Designing a minibinder for a DUF3883 domain-containing protein from Kaistella

Target sequence: MEKFVSWLGQNTKIKTPKSYAQGVEKFTERQNLSKIFEANSYQLNDLLNTFDENTIFEKNDKSHLKRFVESKGLDPNEYSIFDRKENEKKSKKTEKTAIKDITEHFTKEGYEVKNVETDNCGWDLEAIKGNENLLLEVKGLSGKFYTINLSENEYKKLKELDKKNQKNYRICIVTNCKSAKSKRVKLFLKYDGSEFLSDINTLIKKEEIISVRLRSDSSKKRLKN

Starting binder sequence: VSEEELEASQMSSRELLRRLDAAMDEERRTGSDAARRRRERALRMLANVVRNALRDGAGPAILAELAASGLGIKVEIKPTKKWSLRIVN

Predicted complex (target, then binder):
Amino acid sequence: MEKFVSWLGQNTKIKTPKSYAQGVEKFTERQNLSKIFEANSYQLNDLLNTFDENTIFEKNDKSHLKRFVESKGLDPNEYSIFDRKENEKKSKKTEKTAIKDITEHFTKEGYEVKNVETDNCGWDLEAIKGNENLLLEVKGLSGKFYTINLSENEYKKLKELDKKNQKNYRICIVTNCKSAKSKRVKLFLKYDGSEFLSDINTLIKKEEIISVRLRSDSSKKRLKN
Amino acid sequence: VSEEELEASQMSSRELLRRLDAAMDEERRTGSDAARRRRERALRMLANVVRNALRDGAGPAILAELAASGLGIKVEIKPTKKWSLRIVN
């Protein structure tokens, strides 16, 4: 809890950071979730993917939880439970920072960079140099990197590129986009038609996100003699 | 290593099924909201175990264990058409 309160004070203009942390605590108590404040980004990502239209949220629960998600370096826009419209301005700032950094990187390398974010094509930028045409998906993160999600549209376009045997797709990750303290780092993933390869030889674990829901009715439990 | 990693790795499907069974018995007996919430929490945690098992190729084994429990567990599995990429530095 103390780490989250400190993060709120350092990274937001919230005047009552302790109240926000208490709101997350009350949510976890109502959901019978233990140790959410101690969860790492992978555990939190897994938990957030279990929430759906049947999860009960009280007033301010989503607002409090969203700040906690941000404090762990995750993007609230990746999770269906958060109102995308309320996040849009803050999400655009992080994305704008990352787009700027990646545009500058490729421009310095001699590419002409076109922004195609509004084209709904499944990537954000195109970088052109001679005969080379790179398709760039940009992921700006507020904190350190542990995981990213590709959207349904990005997934579909990637599968189309794979079907055409096009090897010019890159995921460009920019870390610490909301931190004045931590240095922003760029990481590049190349898709080879089956796997993602990082520019720093980092192991990439790729998996399709599956929604799993279990139900059980206490009145219909099988009785044993 | 944080305590989070320890907590994430510690509770087996067998223990979650015992907790689900106990919560269902108490809910049927008393109708209490506390018992209902414990049932729902056990189901959410089991859903995460199922998801991890599916990722690891152990889907048939975990589904057989749920069926064998006799607790009437219904499983809904839907693809989201999204990928999760984990980069380890």

Every structure and every change in binding described here is a computed prediction, not a measurement.

1. What happens with R41F/V88I, when binder R41 hydrogen-bonds to target N32 and S34, and binder V88 pairs its backbone with target L203? The mutations are predicted to be harmless, with no gain, and the starting design remains the running best. F41 rests against target Q31, N32 and L33, while I88 keeps the backbone bond and touches target L203 and K205. The added packing may offset the lost hydrogen bonds.

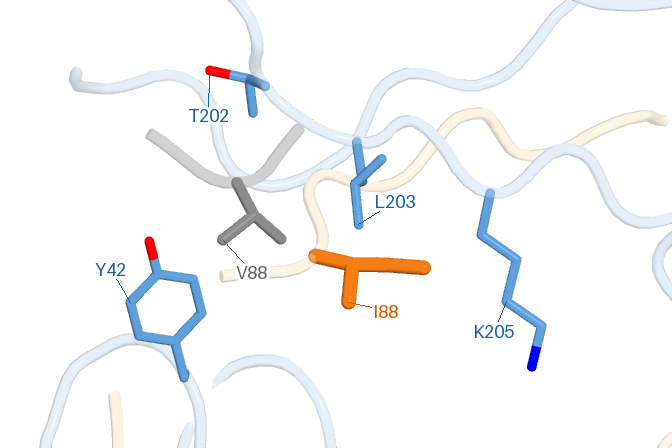
V88I near target Y42, T202, L203 and K205, with the old side chain gray, the new one orange and target residues blue. These views use one predicted model apiece and draw its polar contacts as dashes; the text counts only contacts that most of the models share.

2. Binder L85 bonds to the backbone of target I148 and nestles among target I148, L150, F196 and K206; how does L85M fare? It comes out behind in the prediction. Methionine keeps the same partners, so the contacts do not explain the loss. Perhaps branched leucine fits this largely hydrophobic pocket better than a flexible, straight chain.

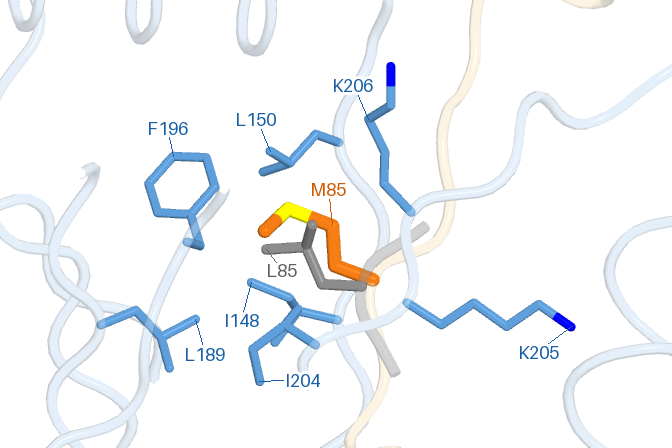
L85M among target I148, L150, L189, F196, I204, K205 and K206.

3. What does L71M do in a binder loop where leucine leans on target K221? Predicted binding is about the same. M71 gives up that contact and makes a backbone hydrogen bond to target S216, suggesting that leucine is not essential here.

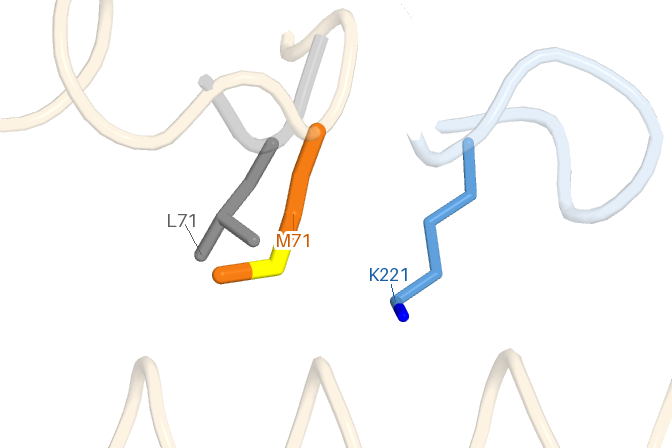
L71M beside target K221.

4. Binder K74, in the first strand, pairs its backbone with target R215, so does K74Q matter? The mutant is about as likely to bind, by the model. Q74 retains the backbone bond, which probably explains why the charge can go.

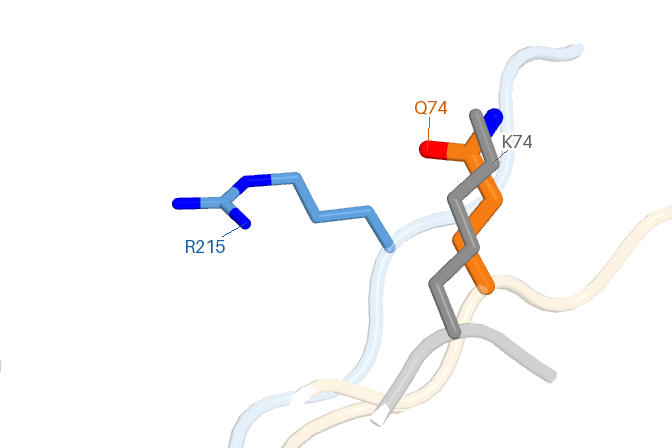
K74Q beside target R215.

5. What comes of I73S/E76D, given that binder I73 touches target L214 and binder E76 pairs its backbone with target R213? The mutant is far less likely to bind, by the model, and no reliable bound structure emerges. Serine removes hydrophobic bulk, and aspartate tends to suit strands poorly. Either could be responsible.

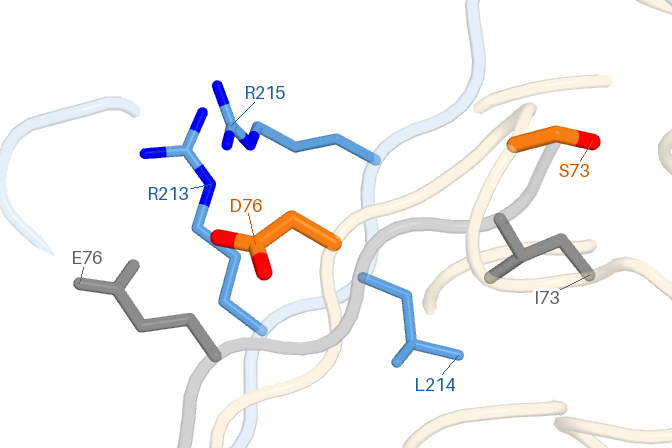
I73S/E76D overlaid on the earlier pose, near target R213, L214 and R215.

6. How does L85E change things where binder leucine sits among target I148, L150, F196 and K206? It is predicted to impair binding severely, and the binder cannot be placed with confidence. Burying a carboxylate among hydrophobic side chains is probably too costly, even with a lysine nearby.

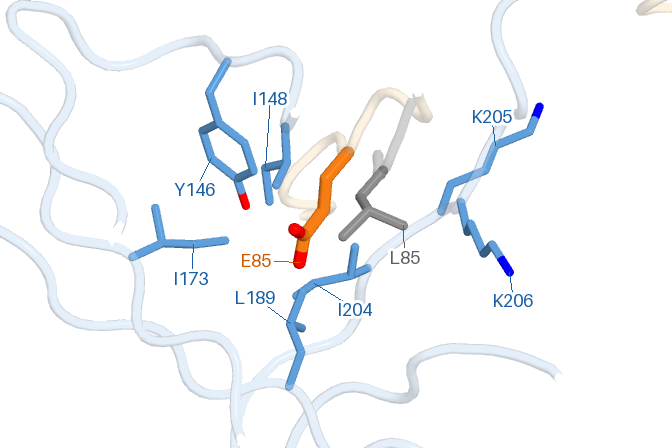
L85E with target Y146, I148, I173, L189, I204, K205 and K206.

7. What about E27N/L85K, which alters both the binder glutamate that hydrogen-bonds to target S218 and the same pocket leucine? This mutant underperforms badly in silico, again without a trustworthy pose. A buried charge at position 85 is the likely cause, in keeping with L85E, though E27N may contribute.

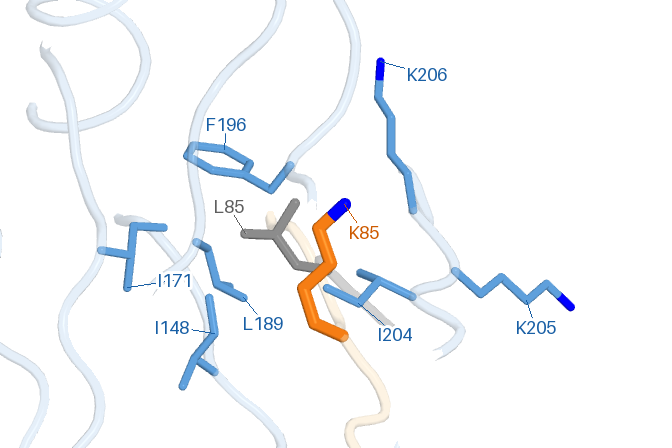
L85K with target I148, I171, L189, F196, I204, K205 and K206.

8. Binder D21, in the second helix, forms a salt bridge with target K221; what is the effect of D21Y? It is predicted to be harmless but no help. Y21 finds no lasting partner, and binder D25 and E27 lose their bonds to target K221 and S218. The third helix gains contacts with target R30, Q31 and I56, so the lost bonds may be either minor or compensated.

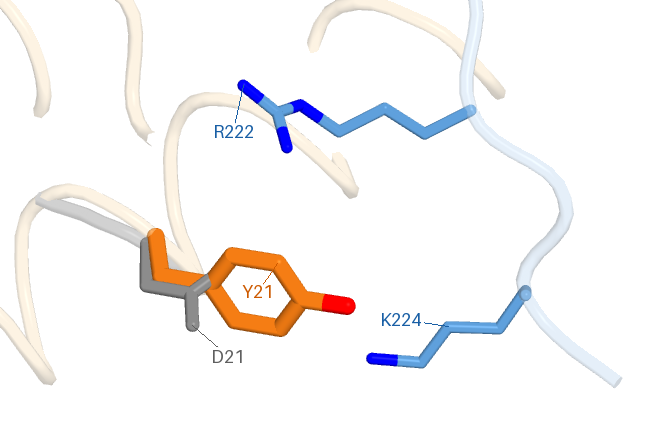
D21Y, with the old binder overlaid on the new pose, near target R222 and K224.

9. What does V88I do alone, at the binder residue whose backbone pairs with target L203? It draws level in the prediction. I88 keeps that bond and reaches target L203, I204 and K205, but extra packing this close to the binder's end apparently adds little.

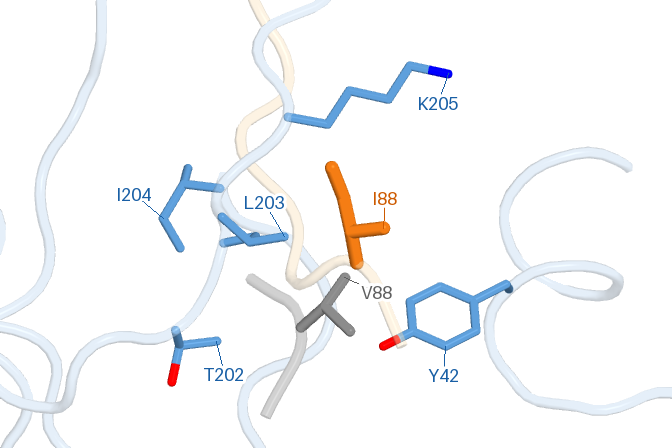
V88I near target Y42, T202, L203, I204 and K205.

10. Does S2A/R38Q shift anything, when binder S2 has no consistent target contact and binder R38 only grazes target N32? Predicted binding hardly moves. Neither new residue holds on to the target, so both positions seem peripheral.

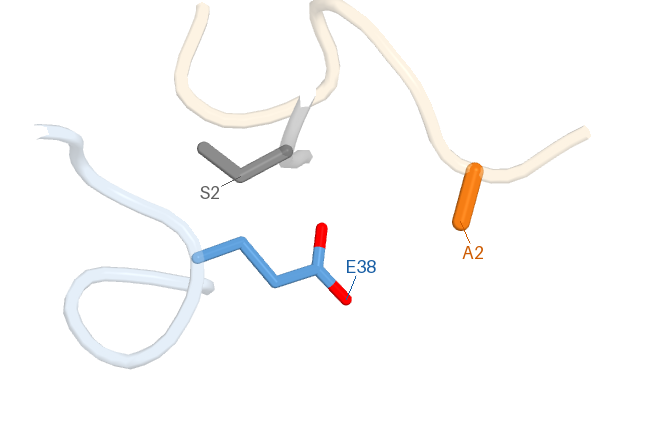
S2A, with the old binder overlaid on the new pose, near target E38.

11. Binder V50 rests on target V212 from the third helix; how does V50L compare? It performs much like the running best in silico. L50 touches the same valine, suggesting that either aliphatic side chain serves.

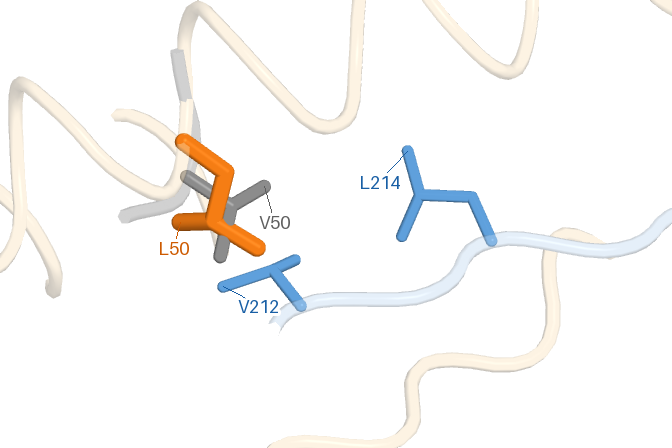
V50L, with the old binder overlaid on the new pose, near target V212 and L214.

12. What follows from R28Y/N48S, where binder R28 bonds to the backbone of target S218 and touches target L223, and binder N48 just brushes target D46? The mutant comes out far ahead in the prediction and becomes the running best. Y28 lies against target S218 and S219, and S48 hydrogen-bonds to target D52. The binder's N-terminal region also gains contacts with target N32, K35 and Q43. The helices may settle more snugly, but neither mutation can be credited alone.

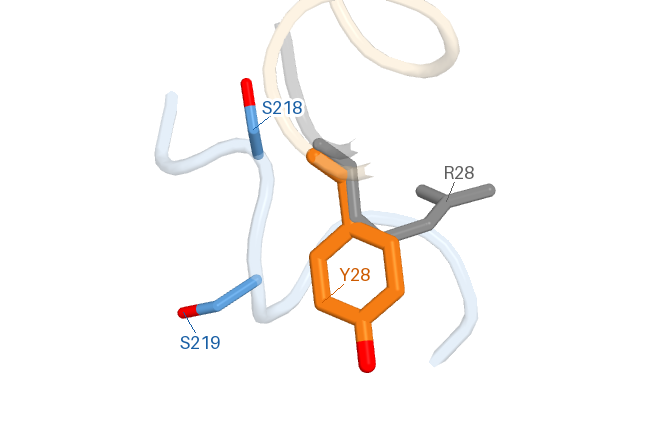
R28Y, with the old binder overlaid on the new pose, near target S218 and S219.

13. With those mutations in place, what does I73W do where binder isoleucine touches target L214? It is predicted to be harmless, without improving on the running best. W73 spreads across target L214, R215 and S216, while binder M24 loses touch with target S216 and S218. The large ring may simply trade one set of contacts for another.

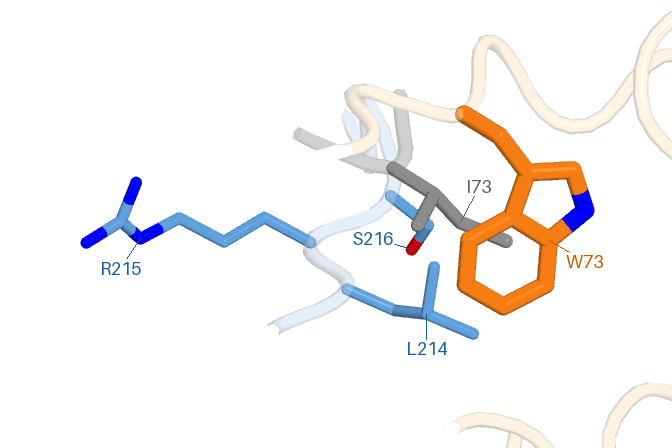
I73W near target L214, R215 and S216.

14. Binder R51 now forms a salt bridge with target D52, bonds to the backbone of target N49 and lies along target I210 and V212; where does R51H lead? It is predicted to be very harmful. H51 still touches the two hydrophobic residues but loses both polar links. Histidine, shorter and mostly uncharged, probably cannot replace arginine's reach and charge.

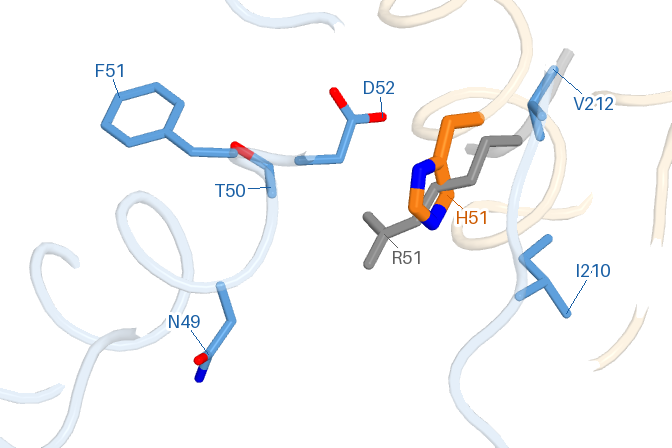
R51H with target N49, T50, F51, D52, I210 and V212.

15. What does I87L bring to the binder's second strand, where isoleucine touches target Y42, F145, Y146 and T202 and bonds to the backbone of target Y146? It is predicted to improve binding and joins the running best. The contacts stay the same and offer no explanation, although leucine's different branching might fit this aromatic patch better.

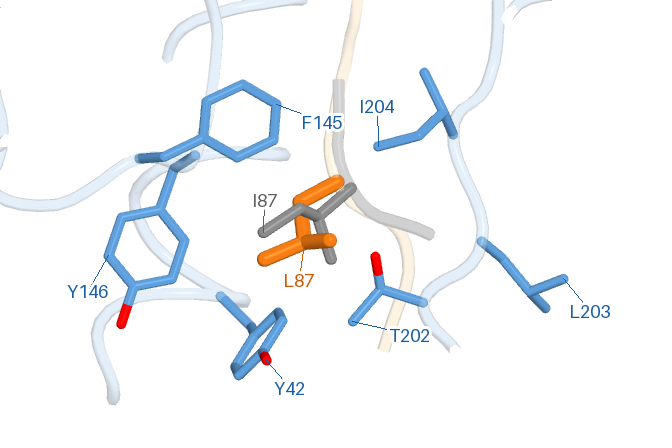
I87L among target Y42, F145, Y146, T202, L203 and I204.

16. How does W83L fare, when binder W83 pairs its backbone with target L150 and touches target L150, Y155, L158, Y191, F196, K206 and E208? The mutant outperforms the running best in silico and is kept. L83 retains the backbone bond and packs against target L150, Y155, F196, E207 and E208, while binder L85 gains contact with target I204. The smaller side chain may let the strand seat more comfortably.

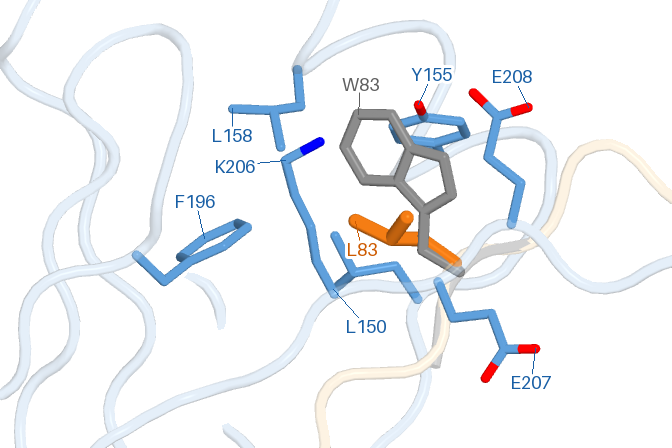
W83L among target L150, Y155, L158, F196, K206, E207 and E208.

The best design overall carries R28Y/N48S/W83L/I87L. By the model, it is far more likely to bind than the starting design, and its interface is predicted with confidence.

Final binder sequence: VSEEELEASQMSSRELLRRLDAAMDEEYRTGSDAARRRRERALRMLASVVRNALRDGAGPAILAELAASGLGIKVEIKPTKKLSLRLVN

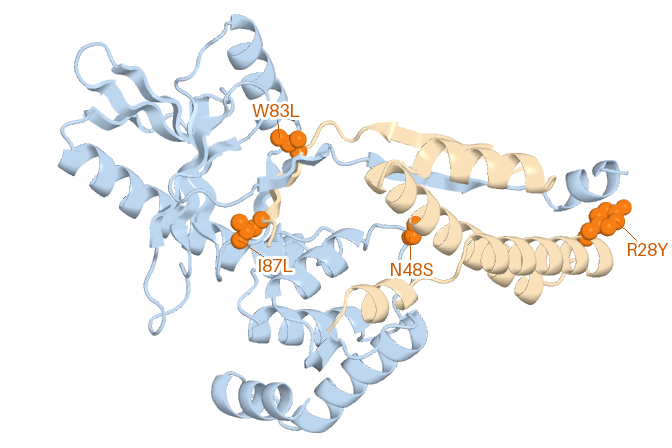
The final complex, with the target pale blue, the binder pale orange and the side chains changed from the start as orange spheres.

The predictions favor a binder that pairs its backbone with the target's strands, along target L203 to R215 and Y146 to L150, and fills the neighboring hydrophobic sites. Leucine is the best residue tried at binder positions 83, 85 and 87, which face target Y155, I148 and F145 respectively. Shape seems to matter more than bulk. At position 85, methionine is a step back, and both mutants with a charge there fall far behind.

On the helices, the predictions favor arginine at binder position 51, reaching target D52 and N49, and the pairing of binder Y28 and S48, near target S219 and D52. Target V212 and L214 are covered by hydrophobic side chains, with valine or leucine acceptable at binder position 50 and isoleucine or tryptophan at 73. The substitutions tried at binder positions 2, 21, 38, 41, 71, 74 and 88 make little predicted difference. The changes to avoid are replacing L85, swapping R51 for histidine, and combining I73S with E76D.